Redesigning a Minibinder Against Universal Stress Protein F

The target is universal stress protein F from Alphaproteobacteria, possibly a single domain of the full protein. Universal stress proteins are a widespread family that helps bacteria cope with harsh conditions.

Target sequence: MYKKILVPMALDHGISPHTLEIAKALSAEGAEIVALHVYEMPQGSVSAYLDKDVVAEGFRAARTLLREKVSGLEGVQAEIVKGHTARTVIDFATQNKFDCIVIGSHEPGVSDYFLGSTASRVVRHAPCAVHVHRGL

The site combines several surfaces. A loop supplies L11 and D12, a strand supplies Y39 and E40, and the next loop runs through P42 and Q43. One helix then offers S45, V46 and Y49, and another offers E57, A61, A62, L65 and E68. The site is therefore part greasy, part polar, with several acidic residues.

The binder is a 92-residue minibinder that meets this site with two helices.

Starting binder sequence: GLYLPPGMTLEEQIVAIKEDIKQVKIGIMWVKFAKKSKQKQAAKLIAEGASEEEIRTVTDAVEKAQNIIDALKKNLKELKEMLKEVKRKLAQ

The two are predicted to dock like this:
């Protein structure tokens, strides 16, 4: 089984209990599970409304929220990284030598395409095993 | 607001407007997170007996965040109306 598992997550939905069950089922004894949120800077017309201070507070708030969502989950560490979601997941998995990425299905509020285009790019370019969970 | 360069097809305009709507929704989510963080800071300062001026600095930041949220929601409404208009033209 895998020793270091990466679980990309959205902050508005978190990690579903089913995705976590899958990650733990795929884990070797003593494995690390890392929940990763990728903080994408919004672009376009929204930029006129966002200044440096709001952006910095947003990142800090996102990090705090991620830690809160993960704090009750045994054996799960939380990480947040700025960047493009699929590329950042792939790079983070490479640099930190993950041996599995688990991508779950979520009903997102503002990220309707998370599993579609992100999952496709991750499967094609990941440095390791990819488990794609399709479920309710 | 959103600038659409001259020469875009109606289909290209729809794609651009949809993408901008997505980005505005992401922006609203981040400002809501920032607002919630400042609200927690204000509650902590009150519980610790902080000065009125320290508390006011944080509550002013909450109000700023809310004003940004309101402006972004107005922008979102305008983008959605713009999308409906372009879709109507395409259907003709």
């Amino acid at each position: 089984m895998y020793k270091k598992i990466l679980v990309p997550m959205a902050l508005d939905h978190g990690i579903s209990p089913h995705t976590l069950e899958i990650a733990k089922a795929l884990s070797a004894e003593g494995a690390e599970i890392v929940a990763l949120h990728v903080y994408e800077m919004p672009q376009g017309s929204v930029s006129a409304y966002l200044d440096k201070d709001v952006v910095a507070e947003g990142f800090r708030a996102a990090r705090t929220l991620l830690r809160e969502k993960v704090s009750g989950l045994e054996g799960v560490q939380a990480e947040i990284v700025k960047g493009h979601t699929a590329r950042t997941v792939i790079d983070f998995a490479t640099q930190n030598k993950f041996d599995c990425i688990v991508i779950g299905s979520h009903e997102p509020g503002v990220s309707d395409y998370f599993l579609g285009s992100t999952a496709s790019r991750v499967v094609r370019h990941a440095p390791c095993a990819v488990h794609v969970h399709r479920g309710l | 607001g959103l600038y659409l360069p001259p020469g875009m097809t109606l289909e290209e305009q729809i794609v651009a407007i949809k993408e901008d709507i997505k980005q505005v929704k992401i922006g609203i989510m981040w400002v809501k997170f920032a607002k919630k963080s400042k609200q927690k800071q204000a509650a902590k300062l009150i519980a610790e007996g902080a000065s009125e001026e320290e508390i006011r600095t944080v509550t002013d930041a909450v109000e700023k965040a809310q004003n940004i949220i309101d402006a972004l929601k107005k922008n979102l409404k305008e983008l959605k109306e713009m999308l409906k208009e372009v879709k109507r033209k395409l259907a003709q």

In the starting model, helix 1 of the binder does most of the work. D20 hydrogen-bonds to target S45, W30 covers a broad patch from L11 to A62, F33 meets L11 and L65, and K38 pairs with E57. Helix 2 adds A71, L72 and N75 around V46, Y49 and S45.

Every structure and every verdict below comes from computation; nothing here was measured in a laboratory. Each round makes one mutation in the reference, the best design so far, and a mutation is carried forward only if it is predicted to improve binding.

1. Round 1 makes the mutation I26M in helix 1. Predicted binding hardly changes, so the reference stays as it is. I26 rests against target P42, while M26 holds no lasting contact, and nearby Q23 also lets go of P42. Both side chains are nonpolar, and the P42 contact probably contributes little.

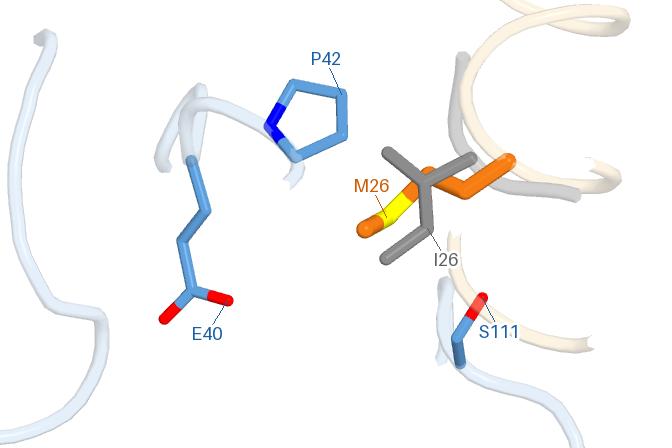
Close-up of I26M, with the old side chain in gray, the new one in orange and target residues E40, P42 and S111 in blue. Dashes in these pictures mark polar contacts in a single prediction; the text counts only contacts that most of the models share.

2. Round 2 makes the mutation A34P, also in helix 1. It is predicted to diminish binding, and the reference is kept. A34 is a small residue sitting against target E57; with P34 the model no longer settles on a trustworthy placement. Proline fits poorly in the middle of a helix, which may be the cause.

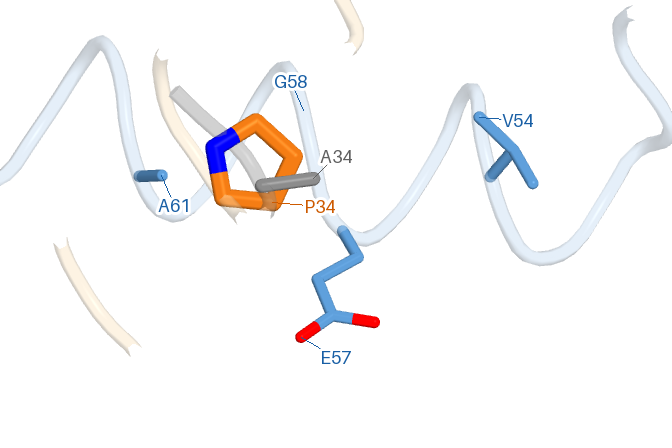
Close-up of A34P with target residues V54, E57, G58 and A61.

3. Round 3 makes the mutation D20L near the start of the helix 1 interface. The modelled interaction gets much weaker, and the reference stands. D20 hydrogen-bonds to S45 of the target, both to its backbone and to the residue's side chain, and also touches it. L20 gives no reliable placement. A leucine side chain cannot form hydrogen bonds, so the loss of that polar link is a likely reason.

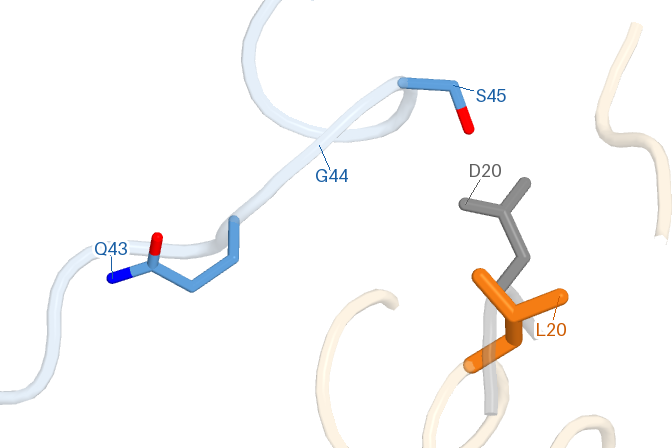
Close-up of D20L with target residues Q43, G44 and S45.

4. Round 4 makes the mutation W30Q in the middle of helix 1. It is predicted to boost binding, and Q30 enters the reference. W30 spreads over target residues L11, H37, Y39, P42 and A62. Q30 touches only Y39 but hydrogen-bonds to the backbone of E40, even as Q23 and I26 lose their contacts with P42 and Q43. One specific polar link may be worth more here than broad aromatic cover.

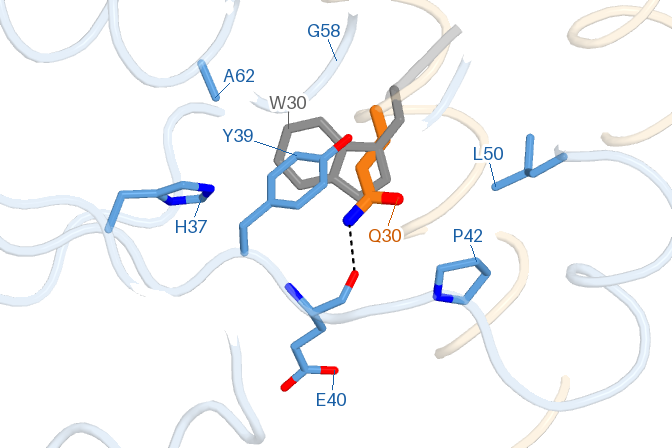
Close-up of W30Q with target residues H37, Y39, E40, P42, L50, G58 and A62.

5. Round 5 makes the mutation L72W in helix 2. Affinity is expected to fall sharply, so the reference does not change. L72 nestles against V46 and Y49 of the target, whereas W72 leaves the model without a dependable arrangement. Tryptophan is much larger than leucine, and there may be no room for it.

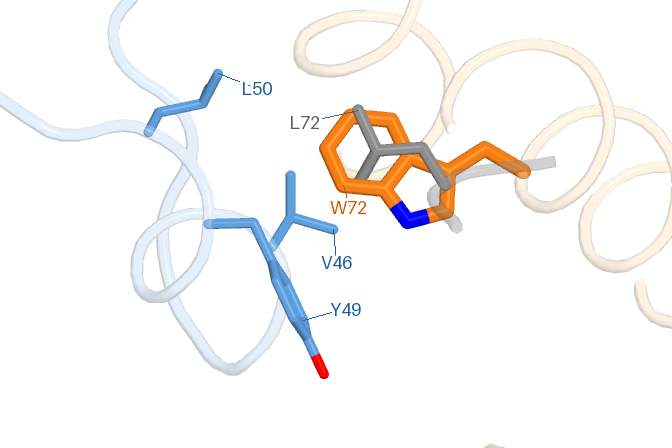
Close-up of L72W with target residues V46, Y49 and L50.

6. Round 6 returns to position 34 with the mutation A34K. It is predicted to reduce affinity by a wide margin, and A34 remains. On paper the contacts improve: K34 touches target E57 and forms a salt bridge with it, where A34 only touched it. K38, however, loses its own packing against E57. Lysine, like the proline of round 2, is bulkier than alanine, so size may matter more here than charge, though the contacts alone do not settle it.

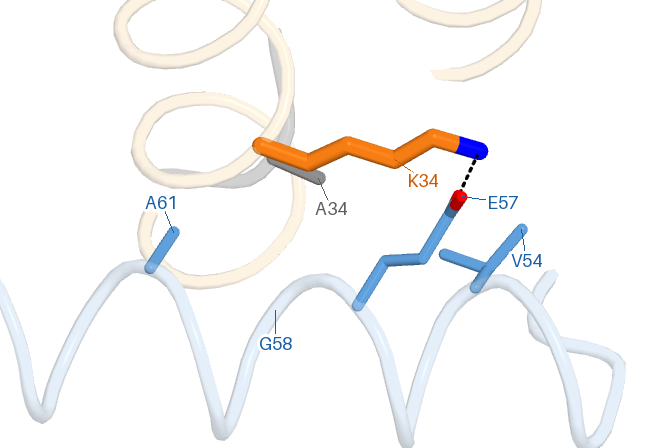
Close-up of A34K with target residues V54, E57, G58 and A61.

7. Round 7 makes the mutation M29D in helix 1. The modelled interaction gets weaker, and M29 is retained. Both side chains sit against target D12, but D29 brings a second negative charge close to it. Q23 gains a hydrogen bond to the backbone of Q43 and S37 gains contact with E57, yet neither rescues the design. Repulsion between like charges is the probable reason.

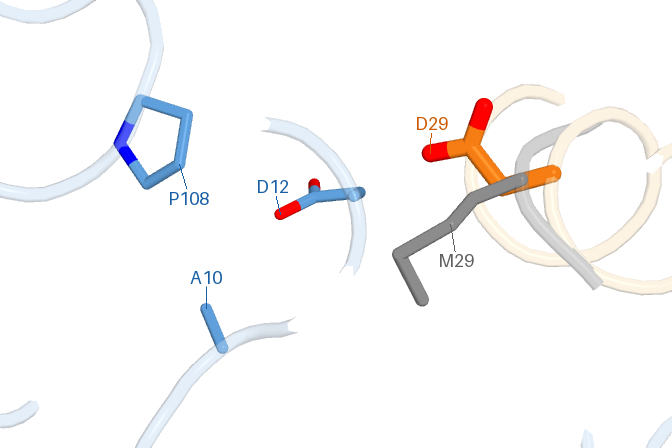
Close-up of M29D with target residues A10, D12 and P108.

8. Round 8 makes the mutation K25L in helix 1. Predicted binding stays level, and the reference keeps K25. That lysine only grazes target G109, and L25 finds no lasting partner at all. With so little contact at stake, a flat result is unsurprising.

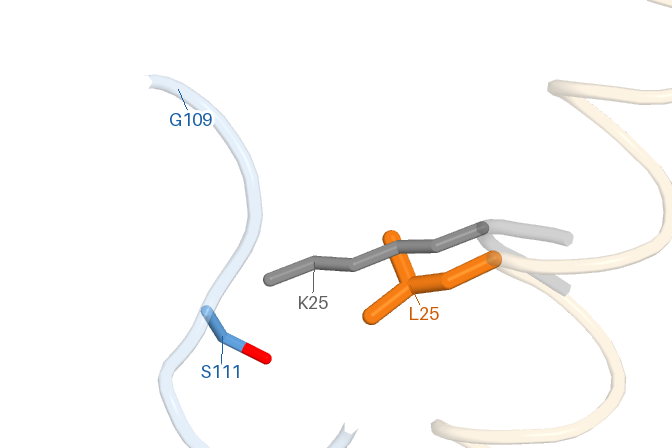
Close-up of K25L with target residues G109 and S111.

9. Round 9 makes the mutation L79S in helix 2. No real change in affinity is expected, and L79 stays. It has only a passing contact with target S45, and S79 has none that lasts. Elsewhere the contacts shuffle: D20 and N75 lose bonds to S45, while N75 gains one to Y49, V24 meets V46 and V31 meets L50. The gains may offset the losses, but the contacts cannot prove it.

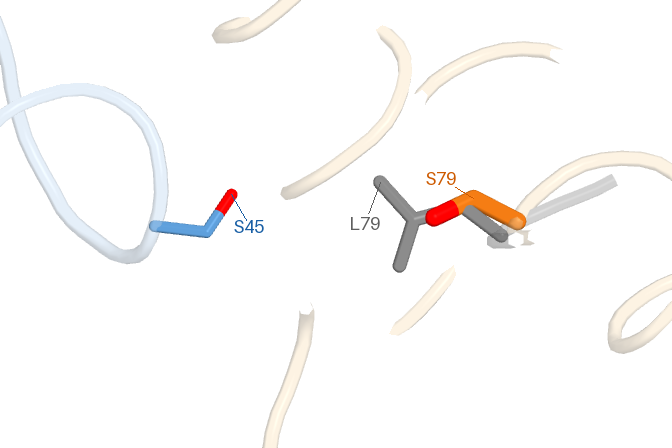
Close-up of L79S with target residue S45.

10. Round 10 returns to position 20 with the mutation D20S. It is predicted to diminish binding, and D20 is kept. The aspartate's hydrogen bonds to target S45 disappear, and S20 makes no lasting contact. N75 also loses its bond to S45 and its contact with Y49, despite new contacts from Q23, V24 and I26. Serine is polar but shorter than aspartate, and it may simply not reach.

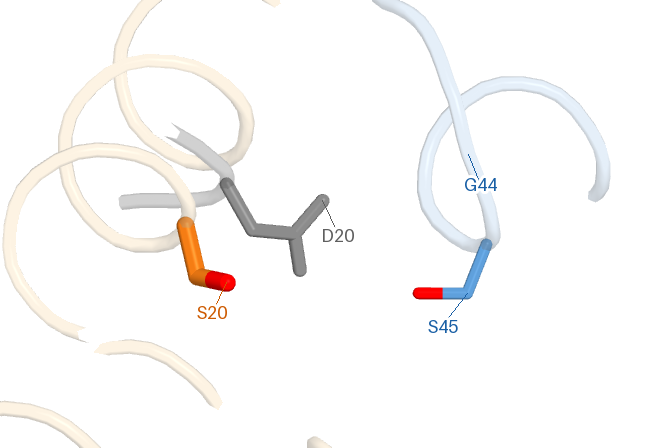
Close-up of D20S with target residues G44 and S45.

11. Round 11 returns to position 25 with the mutation K25R. Predicted binding is essentially unchanged, so the reference is not updated. K25 only grazes G109, whereas R25 touches target P108 and hydrogen-bonds to its backbone. A new contact is not automatically a gain, and the model does not show why this one adds nothing.

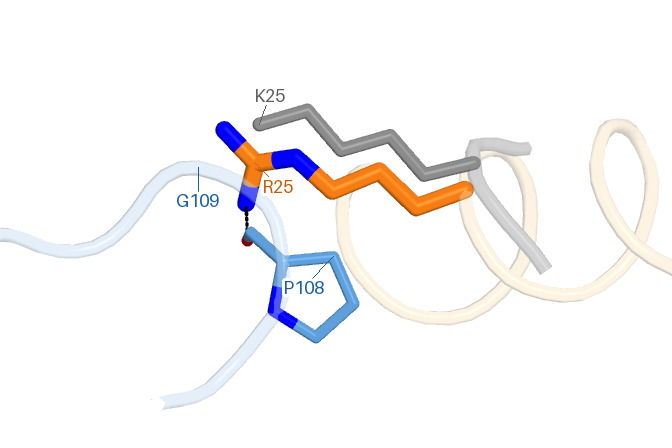
Close-up of K25R with target residues P108 and G109.

12. Round 12 makes the mutation F33I in helix 1. Affinity is expected to improve, and I33 joins Q30 in the reference. F33 sits against target residues L11, A62 and L65; I33 keeps L11 and L65 and meets A61 instead of A62. The side chain remains nonpolar but is smaller, which may suit this greasy pocket better.

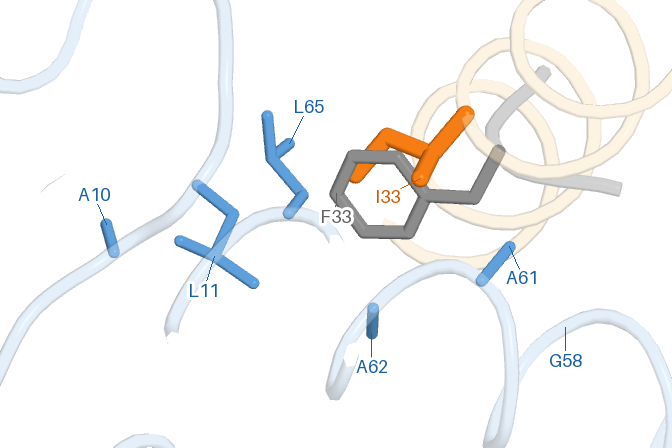
Close-up of F33I with target residues A10, L11, G58, A61, A62 and L65.

13. Round 13 returns to position 26 with the mutation I26R. The prediction barely moves, and I26 stays. In the current reference I26 leans on target E40; R26 does too and adds a salt bridge, while K40 gains one with E68. Opposite charges attract, yet the expected benefit does not appear, and the contacts do not say why.

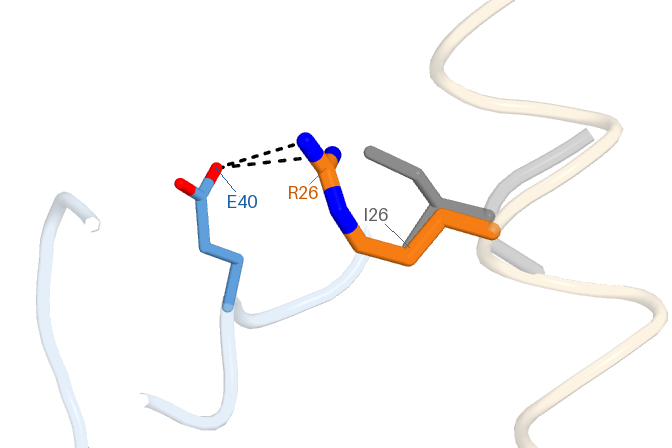
Close-up of I26R with target residue E40.

14. Round 14 makes the mutation V31Q in helix 1. The modelled interaction gets stronger, and Q31 is carried forward with Q30 and I33. V31 only brushes target residues L50 and V54, while Q31 sits firmly against L50. K22 gains a hydrogen bond to S117 and K40 a salt bridge with E68, though K64 loses its salt bridge with D51 and L72 its contact with V46. Glutamine's greater length may help it engage L50.

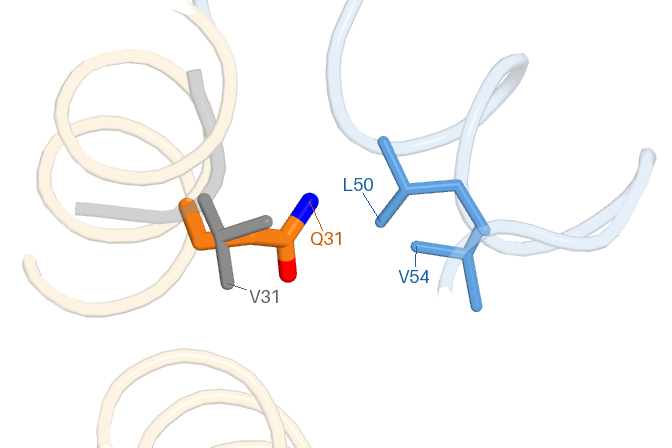
Close-up of V31Q with target residues L50 and V54.

15. Round 15 returns to position 33 with the mutation I33R. It is predicted to reduce affinity, and I33 is retained. R33 forms a salt bridge with target D12 and touches A62 and L65, but the contacts with L11 and A61 are gone, as is K22's bond to S117. Placing a charge among nonpolar residues probably costs more than the salt bridge returns.

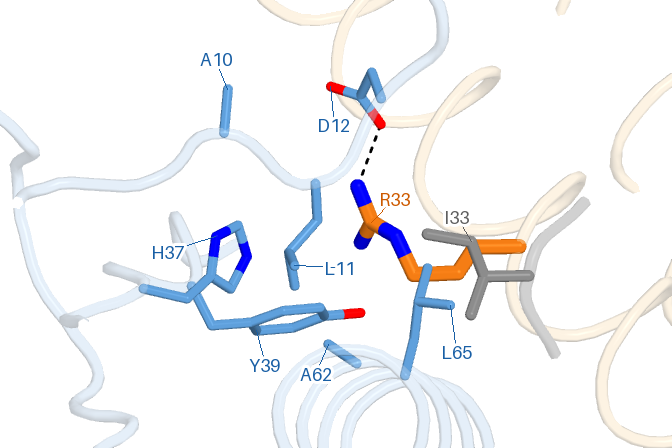
Close-up of I33R with target residues A10, L11, D12, H37, Y39, A62 and L65.

16. Round 16 returns to position 30 with the mutation Q30L. Predicted binding drops steeply, and Q30 stays. Q30 touches target Y39 and hydrogen-bonds to the backbone of E40; L30 yields no convincing placement. Leucine's side chain cannot make that bond, which fits the gain seen when glutamine replaced tryptophan.

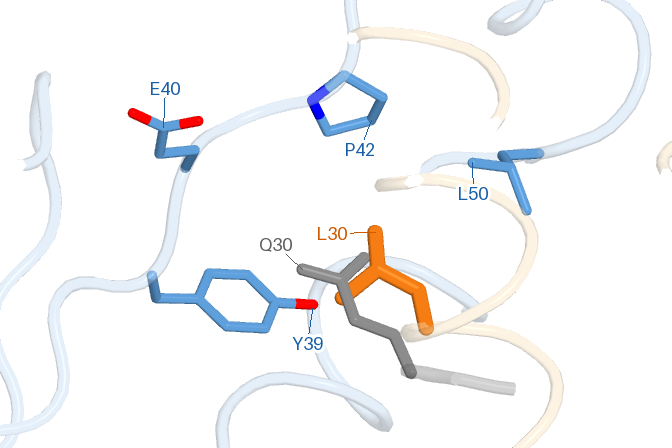
Close-up of Q30L with target residues Y39, E40, P42 and L50.

The best design overall carries W30Q, F33I and V31Q, and is predicted to bind far better than the starting one.

Final binder sequence: GLYLPPGMTLEEQIVAIKEDIKQVKIGIMQQKIAKKSKQKQAAKLIAEGASEEEIRTVTDAVEKAQNIIDALKKNLKELKEMLKEVKRKLAQ

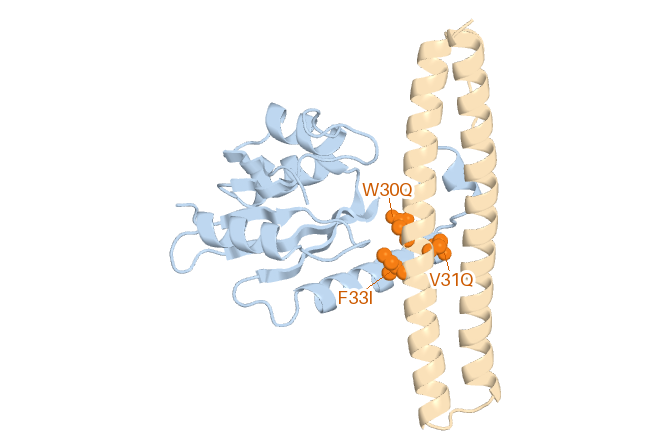
The whole final complex, with the target in pale blue, the binder in pale orange and the side chains that differ from the start as orange spheres.

What does this target want from a binder? The predictions favor a helix 1 that matches each part of the site in turn. Position 20 wants aspartate facing S45, since both leucine and serine do worse. Position 30 wants glutamine, which can bond to the backbone of E40; tryptophan and leucine are both predicted to be poorer. Position 33 wants a mid-sized nonpolar residue against L11, A61 and L65, with isoleucine ahead of phenylalanine and arginine. Position 31 favors glutamine over valine, on the evidence of one comparison.

Position 34, beside E57, is best left as small alanine, and position 72 in helix 2 prefers leucine to tryptophan beside Y49. An acidic residue at position 29, near D12, is best avoided. Positions 25, 26 and 79 look tolerant of the changes tried. K38, K40, A71 and N75 also make contacts in the final model, but they were never varied, so their importance remains untested.

The broader lesson is that more contacts do not guarantee a better prediction: new salt bridges at positions 26, 33 and 34 brought no gain, while a smaller, well-matched side chain sometimes did.